Nanobody substitutions against a HicB family antitoxin

A phenylalanine on a beta strand sits at the centre of this site, flanked by glycine-rich backbone, several acidic side chains and a helix. The target is a type II toxin-antitoxin system HicB family antitoxin from Chloroflexota, possibly a single domain of it. All structures and binding effects here are computed, not measured, and may be mistaken.

Target: MNVDDYLQRPYTRILESDETGGWSARVLELEGCFSGGDTPDEANRNLSEAMSLWIEFQLEHGYEIPEPIDPATRWDEEDAPAARREAAPAA

Starting nanobody: QVQLQESGGGLVQAGGSLRLSCAASGNLSSFVAVGWYRQAPGKEREFVAGIVRGVGTNYADSVKGRFTISRDNAKNTVYLQMNSLKPEDTAVYYCAVGRIAVGLFGLPMDYWGQGTQVTVSS

Backbone model:
């Protein structure tokens, strides 16, 4: 997979306003992948750039790239109409 | 567009102290990373100290315990307190800020100051 292929995958982005008025963003699954901006849109665009550099570094060095955390698996076990009645509680 | 201006450099005797300041023209809180770098004659620019929002501070091994980075968002300023200075600390010191941080120690900085000379005499 190349950088663009990873960018299409469903990684989780977390945007937060800062106490001092700025915005920060991070990728949940990618430790050390951060961005900032004056607005949430700017922080999010910068996060895509940060993701590209993060992934490029890992590919260049042959390091592992974490898989996206899949909330749909959790959703399918708990919220699907038929499966909701049948799903066992997670531990 | 952000402009950074360092001040507080100069000549100091070994064992002395200096406090560098870096005034930013933009909102410092919009940058996820702030830091100080230095470049001695004939050497590559090297990381000295940095703050990454949500992570904390980090220092080069050569300055740990002697230098302290801090920021004052209300004054839009980054500081470097340098204590127990040594001749090998002689360098041009640069303030830098970044809108992205990549990896544990990779800080691709977007804006740099022009630098301030620190000279430590023996």
């Amino acid at each position: 997979m190349n950088v663009d292929d990873y960018l299409q995958r469903p990684y989780t982005r977390i945007l937060e306003s800062d106490e001092t008025g700025g915005w920060s963003a991070r990728v949940l699954e990618l430790e050390g992948c951060f961005s900032g901006g004056d607005t949430p849109d700017e922080a999010n665009r910068n996060l895509s750039e940060a993701m590209s550099l993060w992934i490029e570094f890992q590919l260049e060095h042959g390091y592992e790239i974490p898989e996206p955390i899949d909330p749909a698996t959790r959703w399918d076990e708990e919220d699907a109409p038929a499966a909701r009645r049948e799903a066992a509680p997670a531990a | 567009q952000v402009q950074l201006q360092e001040s507080g450099g100069g000549l100091v005797q070994a064992g002395g102290s200096l406090r560098l300041s870096c005034a930013a023209s933009g909102n410092l809180s919009s940058f996820v990373a702030v830091g100080w770098y230095r470049q001695a004659p004939g050497k590559e620019r090297e990381f000295v100290a940095g703050i990454v929002r949500g992570v904390g501070t980090n220092y080069a091994d050569s300055v740990k315990g002697r230098f302290t980075i801090s920021r004052d968002n209300a004054k839009n300023t980054v500081y470097l307190q340098m204590n127990s200075l040594k001749p090998e600390d002689t360098a041009v010191y640069y303030c830098a800020v970044g809108r992205i941080a990549v990896g544990l120690f990779g800080l691709p900085m977007d804006y740099w100051g022009q630098g301030t000379q620190v000279t430590v005499s023996s």

Numbering runs sequentially along each chain, not by an antibody scheme. The central phenylalanine is target F34, touched by binder V32 in CDR1, V52 and V55 in CDR2, and A101 in CDR3. CDR3 also pairs with the target strand through backbone hydrogen bonds and rests I100 and V102 on the helix. Each step places substitutions in the incumbent, the best binder so far, and is compared with it.

The first step makes V52->I and R99->K, and predicted affinity rises. Binder I52 still lies against target F34, while K99 keeps the backbone hydrogen bond to target G36 and the salt bridge to E42. Isoleucine's extra carbon may fit the ring better, but the contacts are unchanged and neither substitution is isolated. Both enter the incumbent.

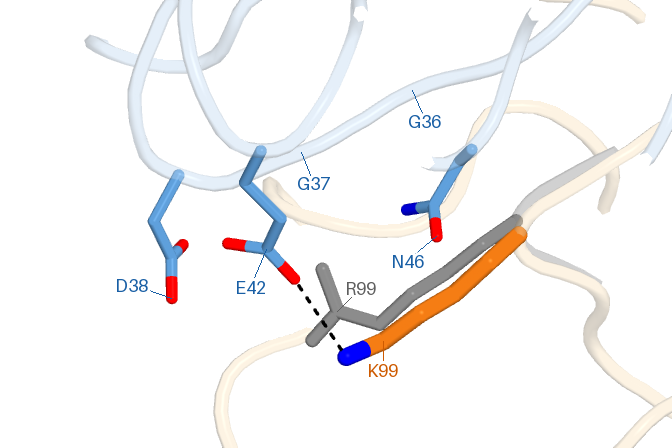
R99->K near target G36, D38 and E42, with the old side chain gray, the new one orange and target residues blue. Here and below, any dashes link polar atoms that lie close in one sampled model; some don't hold up in repeat predictions, and the text doesn't count them.

With V32->I and A101->G, the modelled interaction gets weaker. Binder I32 retains target F34 and S35. Glycine at 101 keeps the backbone bond to F34 but has no side chain to lay against it, and binder I100 loses target N46. Uncovering the ring is a plausible cost, and the pair is dropped.

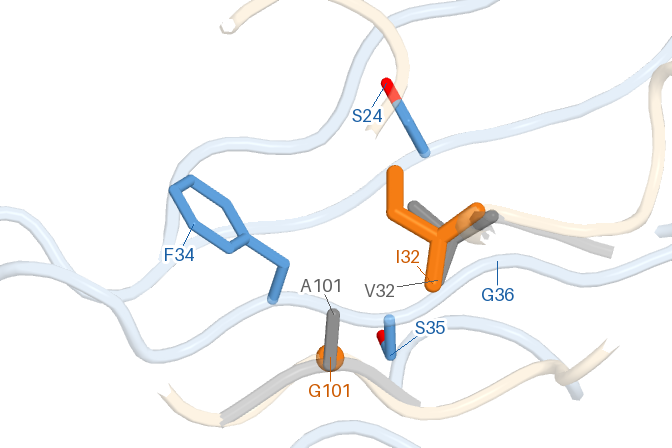
V32->I and A101->G beside target F34 and S35.

Next come G98->S, A101->L and L104->G in CDR3, which the calculation favors. Binder positions 98 and 104 have no steady target contact before or after. L101 preserves alanine's backbone bond and contact with target F34 while offering more hydrophobic surface. That could explain the gain, though the other two may alter the loop's shape. All three carry forward.

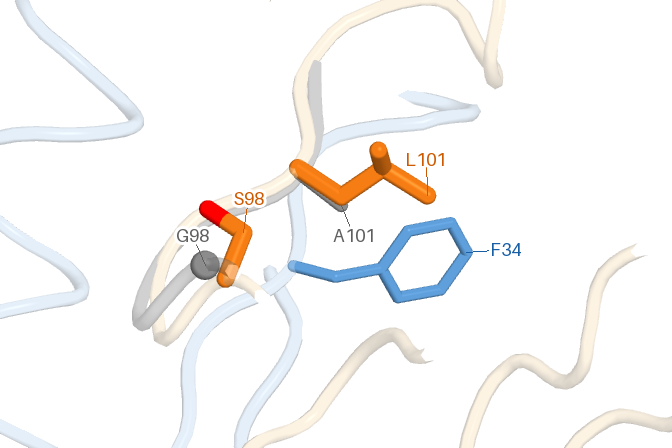
A101->L and G98->S, shown with target F34.

S30->T with I100->L lowers predicted affinity sharply. Binder T30 meets target G37 and D38 as serine does, and L100 touches N46, E49 and A50 as isoleucine does. The contacts do not explain the loss, although both substitutions change side-chain branching, which could matter in a close fit. The incumbent stays.

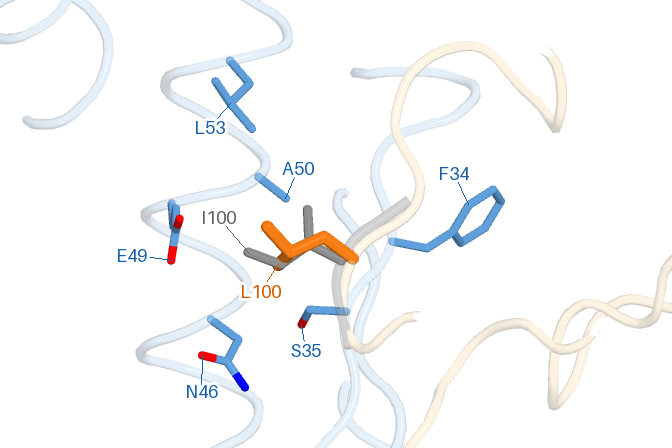
I100->L among target N46, E49 and A50.

The combination of S30->R and V32->L is strongly disfavored by the calculation. Binder R30 gains salt bridges to target D38 and E42 but stops packing against G37. L32 keeps F34 and S35, and I100 picks up S35. The new charge pairs do not rescue the design, perhaps because larger side chains crowd the strand.

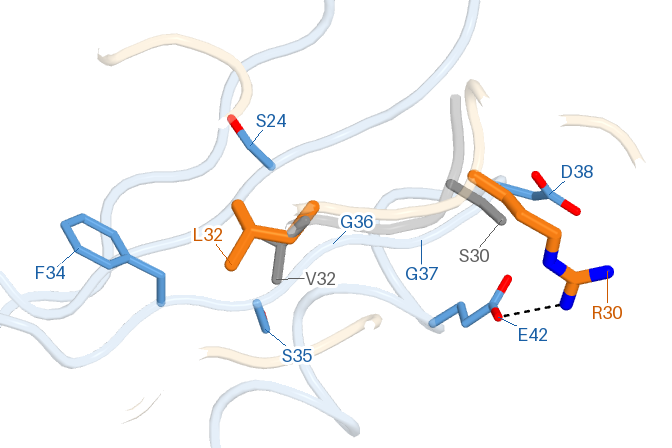
S30->R and V32->L with target F34, S35, D38 and E42.

After V32->S, R53->Y and L101->I, the modelled interaction is much weaker. The variant has no reliable placement, so its contacts cannot be read. In the incumbent, binder V32 and L101 cover target F34, and R53 pairs with target D18 and hydrogen-bonds around T20 to G22. Disturbing both patches may be too much.

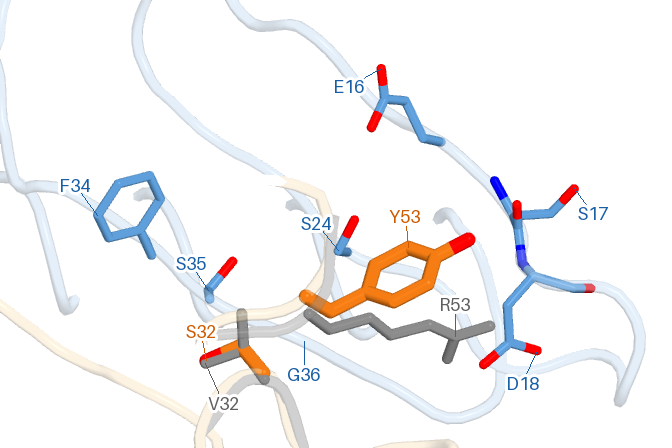
R53->Y and V32->S near target D18, S24 and F34.

The following step combines S29->G, V55->I and L101->Y, and predicted affinity falls. Binder position 29 only grazes the target either way, and I55 and Y101 both keep target F34. Binder N27 gains a hydrogen bond to the target T20 backbone and F105 reaches target F57, so the contacts leave the decline unexplained. The incumbent holds.

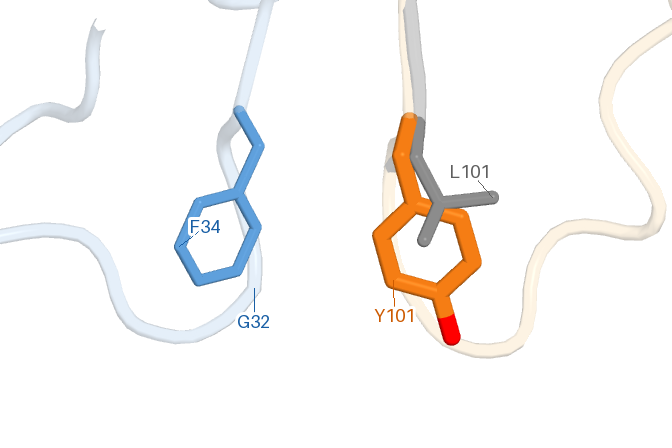
L101->Y beside target G32 and F34.

S30->Q and I100->E bring a large drop in predicted affinity. No dependable pose emerges. Binder I100 normally rests on target N46, E49 and A50, so glutamate would put a negative charge next to E49, a likely penalty. Glutamine may also be too long for serine's place against target G37.

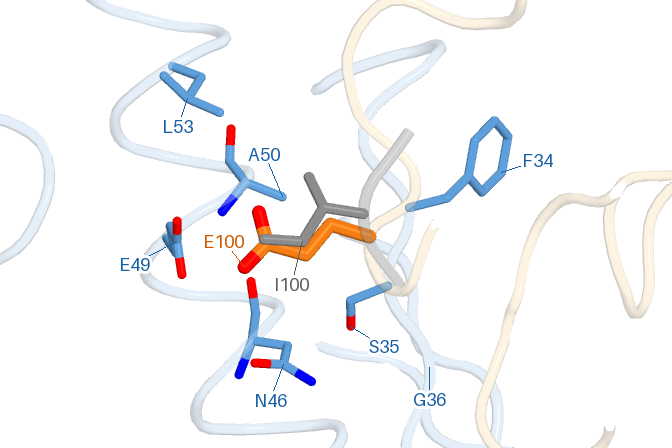
I100->E laid onto the incumbent's pose, near target N46, E49 and A50.

The calculation heavily disfavors I52->V, L101->V and G104->L together. Binder V52 and V101 still touch target F34, with the backbone bond from 101 intact, and position 104 still makes no steady contact. Two shorter side chains probably cover the ring less fully, though restoring leucine at 104 could also affect the loop.

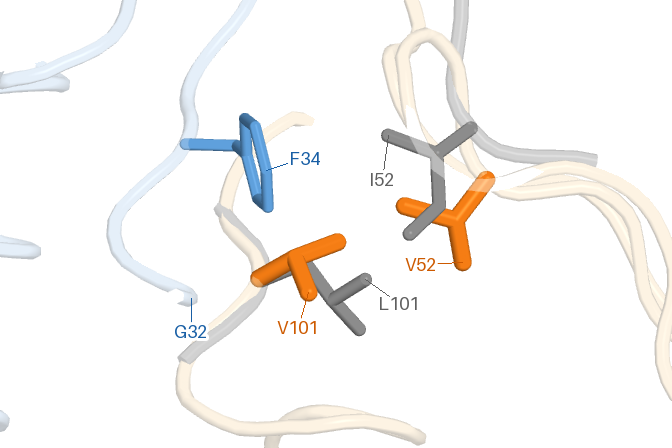
L101->V and I52->V with target G32 and F34.

With S29->L and R53->Y, the modelled interaction weakens greatly. Binder L29 now leans on target T20, but Y53 merely brushes S24, giving up arginine's salt bridge to D18 and hydrogen bonds to T20, G21 and G22. Bulky, less polar groups seem poorly suited to this polar turn. The incumbent is kept.

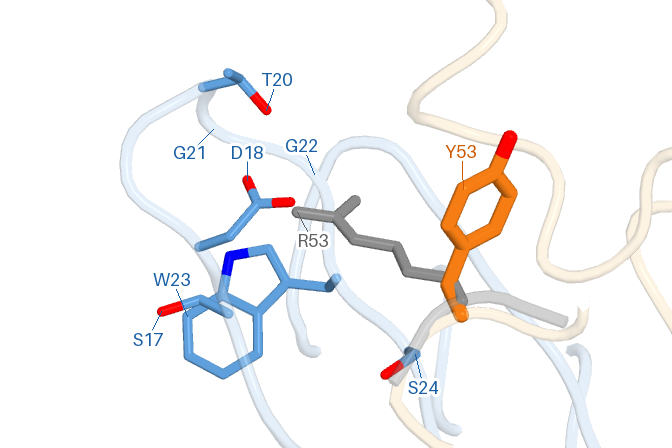
R53->Y beside target D18, T20, G22 and S24.

K99->A and I100->Y send predicted affinity far down. The complex cannot be modelled with confidence. Alanine cannot form binder K99's salt bridge to target E42, and tyrosine may not fit where I100 meets the helix. Either could be responsible.

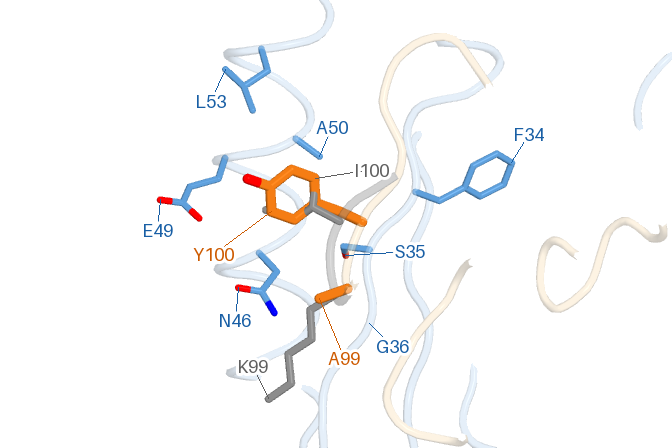
I100->Y and K99->A near target G36, N46, E49 and A50.

Pairing S30->N with I52->Y makes the modelled interaction far weaker. Binder N30 adds a hydrogen bond to target D38, and Y52 remains on F34. However, binder V55 loses F34, while R53 trades target D18 for E16 and moves against F34 and near the like-charged target R26. The bulk of tyrosine may be rearranging CDR2.

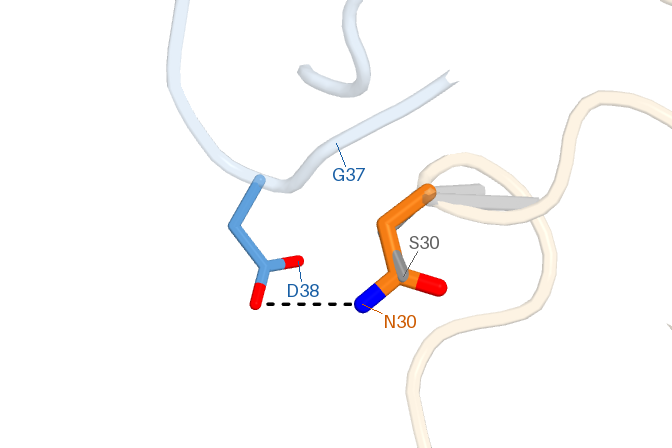
S30->N next to target G37 and D38.

The next step, S30->A, V32->T and I52->L, is strongly disfavored by the calculation. Its pose is too uncertain to inspect. The substitutions remove a hydroxyl beside target D38, introduce one against target F34 and reshape another F34 contact, and their effects cannot be separated.

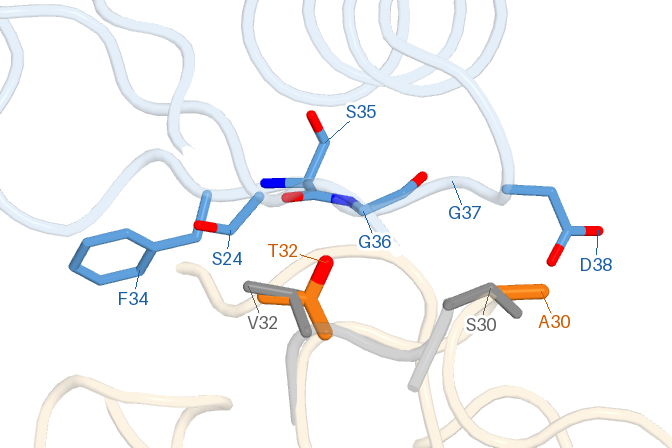
S30->A and V32->T laid onto the incumbent's pose, near target F34, S35 and D38.

Predicted affinity falls steeply with V32->G and I52->L. Again the binder finds no trustworthy position. Glycine removes the side chain that meets target F34 and S35, and leucine shifts the branch point at binder position 52. Lost packing around the ring is a reasonable inference, and the incumbent remains.

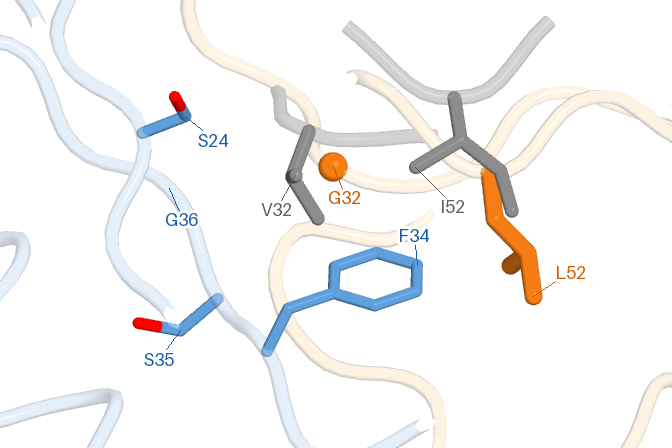
V32->G and I52->L with target F34 and S35.

S29->G and V102->I leave predicted affinity about level. Binder I102 keeps target L53 and W54 but loses A50, and G29 stays marginal. Binder N27 gains a bond to the target T20 backbone, and R53 reaches target W23. The hydrophobic helix patch appears to tolerate isoleucine, but neither substitution is retained.

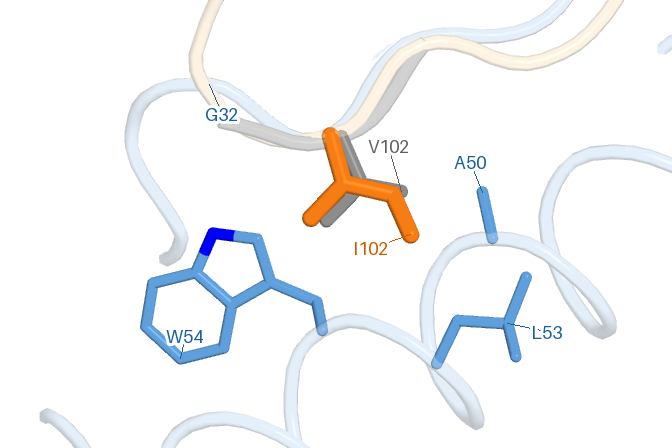
V102->I against target A50, L53 and W54.

For V55->L with L101->I, the modelled interaction gets weaker. Both binder positions still contact target F34, and the backbone bond survives. The contacts give no reason for this, though side-chain shape may matter as much as hydrophobicity around the ring. The pair is discarded.

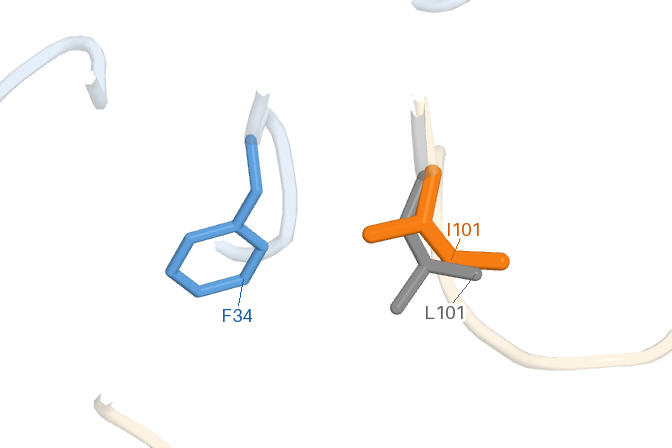
L101->I beside target F34.

Two CDR2 substitutions follow, R53->N and T57->A, and predicted affinity rises. Binder N53 replaces arginine's salt bridge to target D18 and its bonds to the turn with a hydrogen bond to target S24. Position 57 has no steady contact either way. Meanwhile binder S29 settles against D18 and bonds to the G22 backbone, and N27 bonds to the T20 backbone. The shorter side chain may leave room for CDR1. Both substitutions join the incumbent.

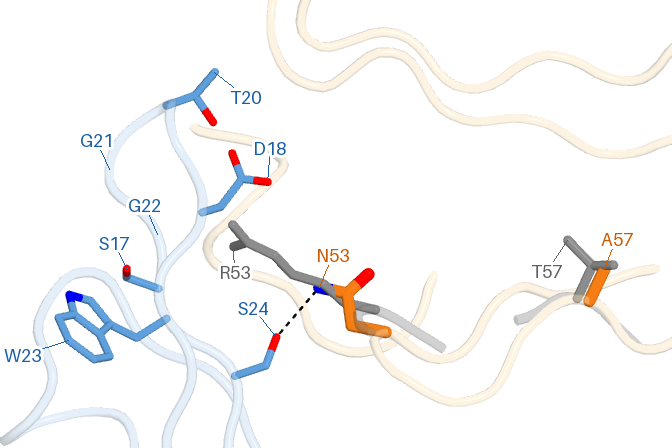
R53->N and T57->A with target D18, T20, G22 and S24.

N53->R with L107->P is disfavored by the calculation. Binder R53 regains target D18 and G22, but S29 and framework residue N73 lose their contacts with D18, and S30 loses a hydrogen bond to the target G37 backbone. Position 107 stays without steady contact, although proline could constrain CDR3. The incumbent keeps N53.

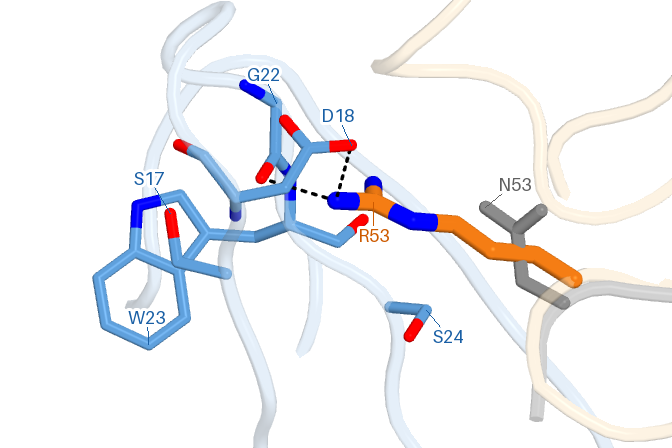
N53->R near target D18, G22 and S24.

Combining N53->R with N58->E also lowers predicted affinity. Binder position 58 makes no steady contact with either side chain. The salt bridge to target D18 returns, while binder S29 loses D18 and G22, and S30 loses a bond to G37. Seeing similar losses with different accompanying substitutions suggests that arginine competes with CDR1, though it is never tested alone.

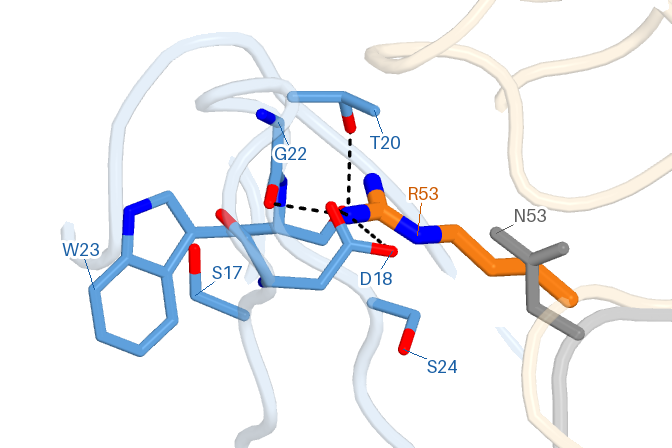
N53->R with target D18, T20, G22 and S24.

The best design carries V52->I, R53->N, T57->A, G98->S, R99->K, A101->L and L104->G. Its modelled interface is confident, and its predicted affinity is far above that of the start.

Final nanobody: QVQLQESGGGLVQAGGSLRLSCAASGNLSSFVAVGWYRQAPGKEREFVAGIINGVGANYADSVKGRFTISRDNAKNTVYLQMNSLKPEDTAVYYCAVSKILVGGFGLPMDYWGQGTQVTVSS

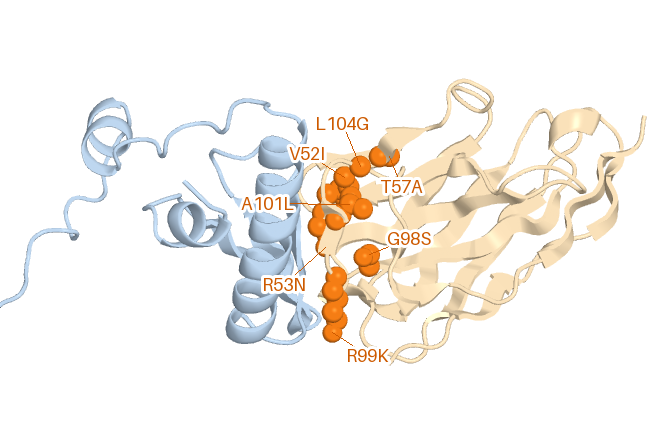
The final complex, with the target pale blue, the binder pale orange and side chains that differ from the start as orange spheres.

The predictions favor a binder that surrounds target F34 with medium aliphatic side chains, here V32, I52, V55 and L101. Backbone bonds from binder 99, 101 and 103 to target G36, F34 and G32 hold CDR3 along the strand. The helix suits branched hydrophobic residues, with I100 on target N46, E49 and A50, and V102 on A50, L53 and W54. A positive charge at binder 99 complements target D38 and E42.

At the polar edge, the calculation prefers compact hydrogen-bonding residues: binder S30 by target G37 and D38, S29 by the T20 turn, and N53 at S24. Since every step changes several residues, the cautions are inferences. They are to avoid stripping side chains from around F34, putting tyrosine at binder 52, 53, 100 or 101, bringing an acid near target E49, replacing S30, or adding a salt bridge at the expense of neighbouring contacts.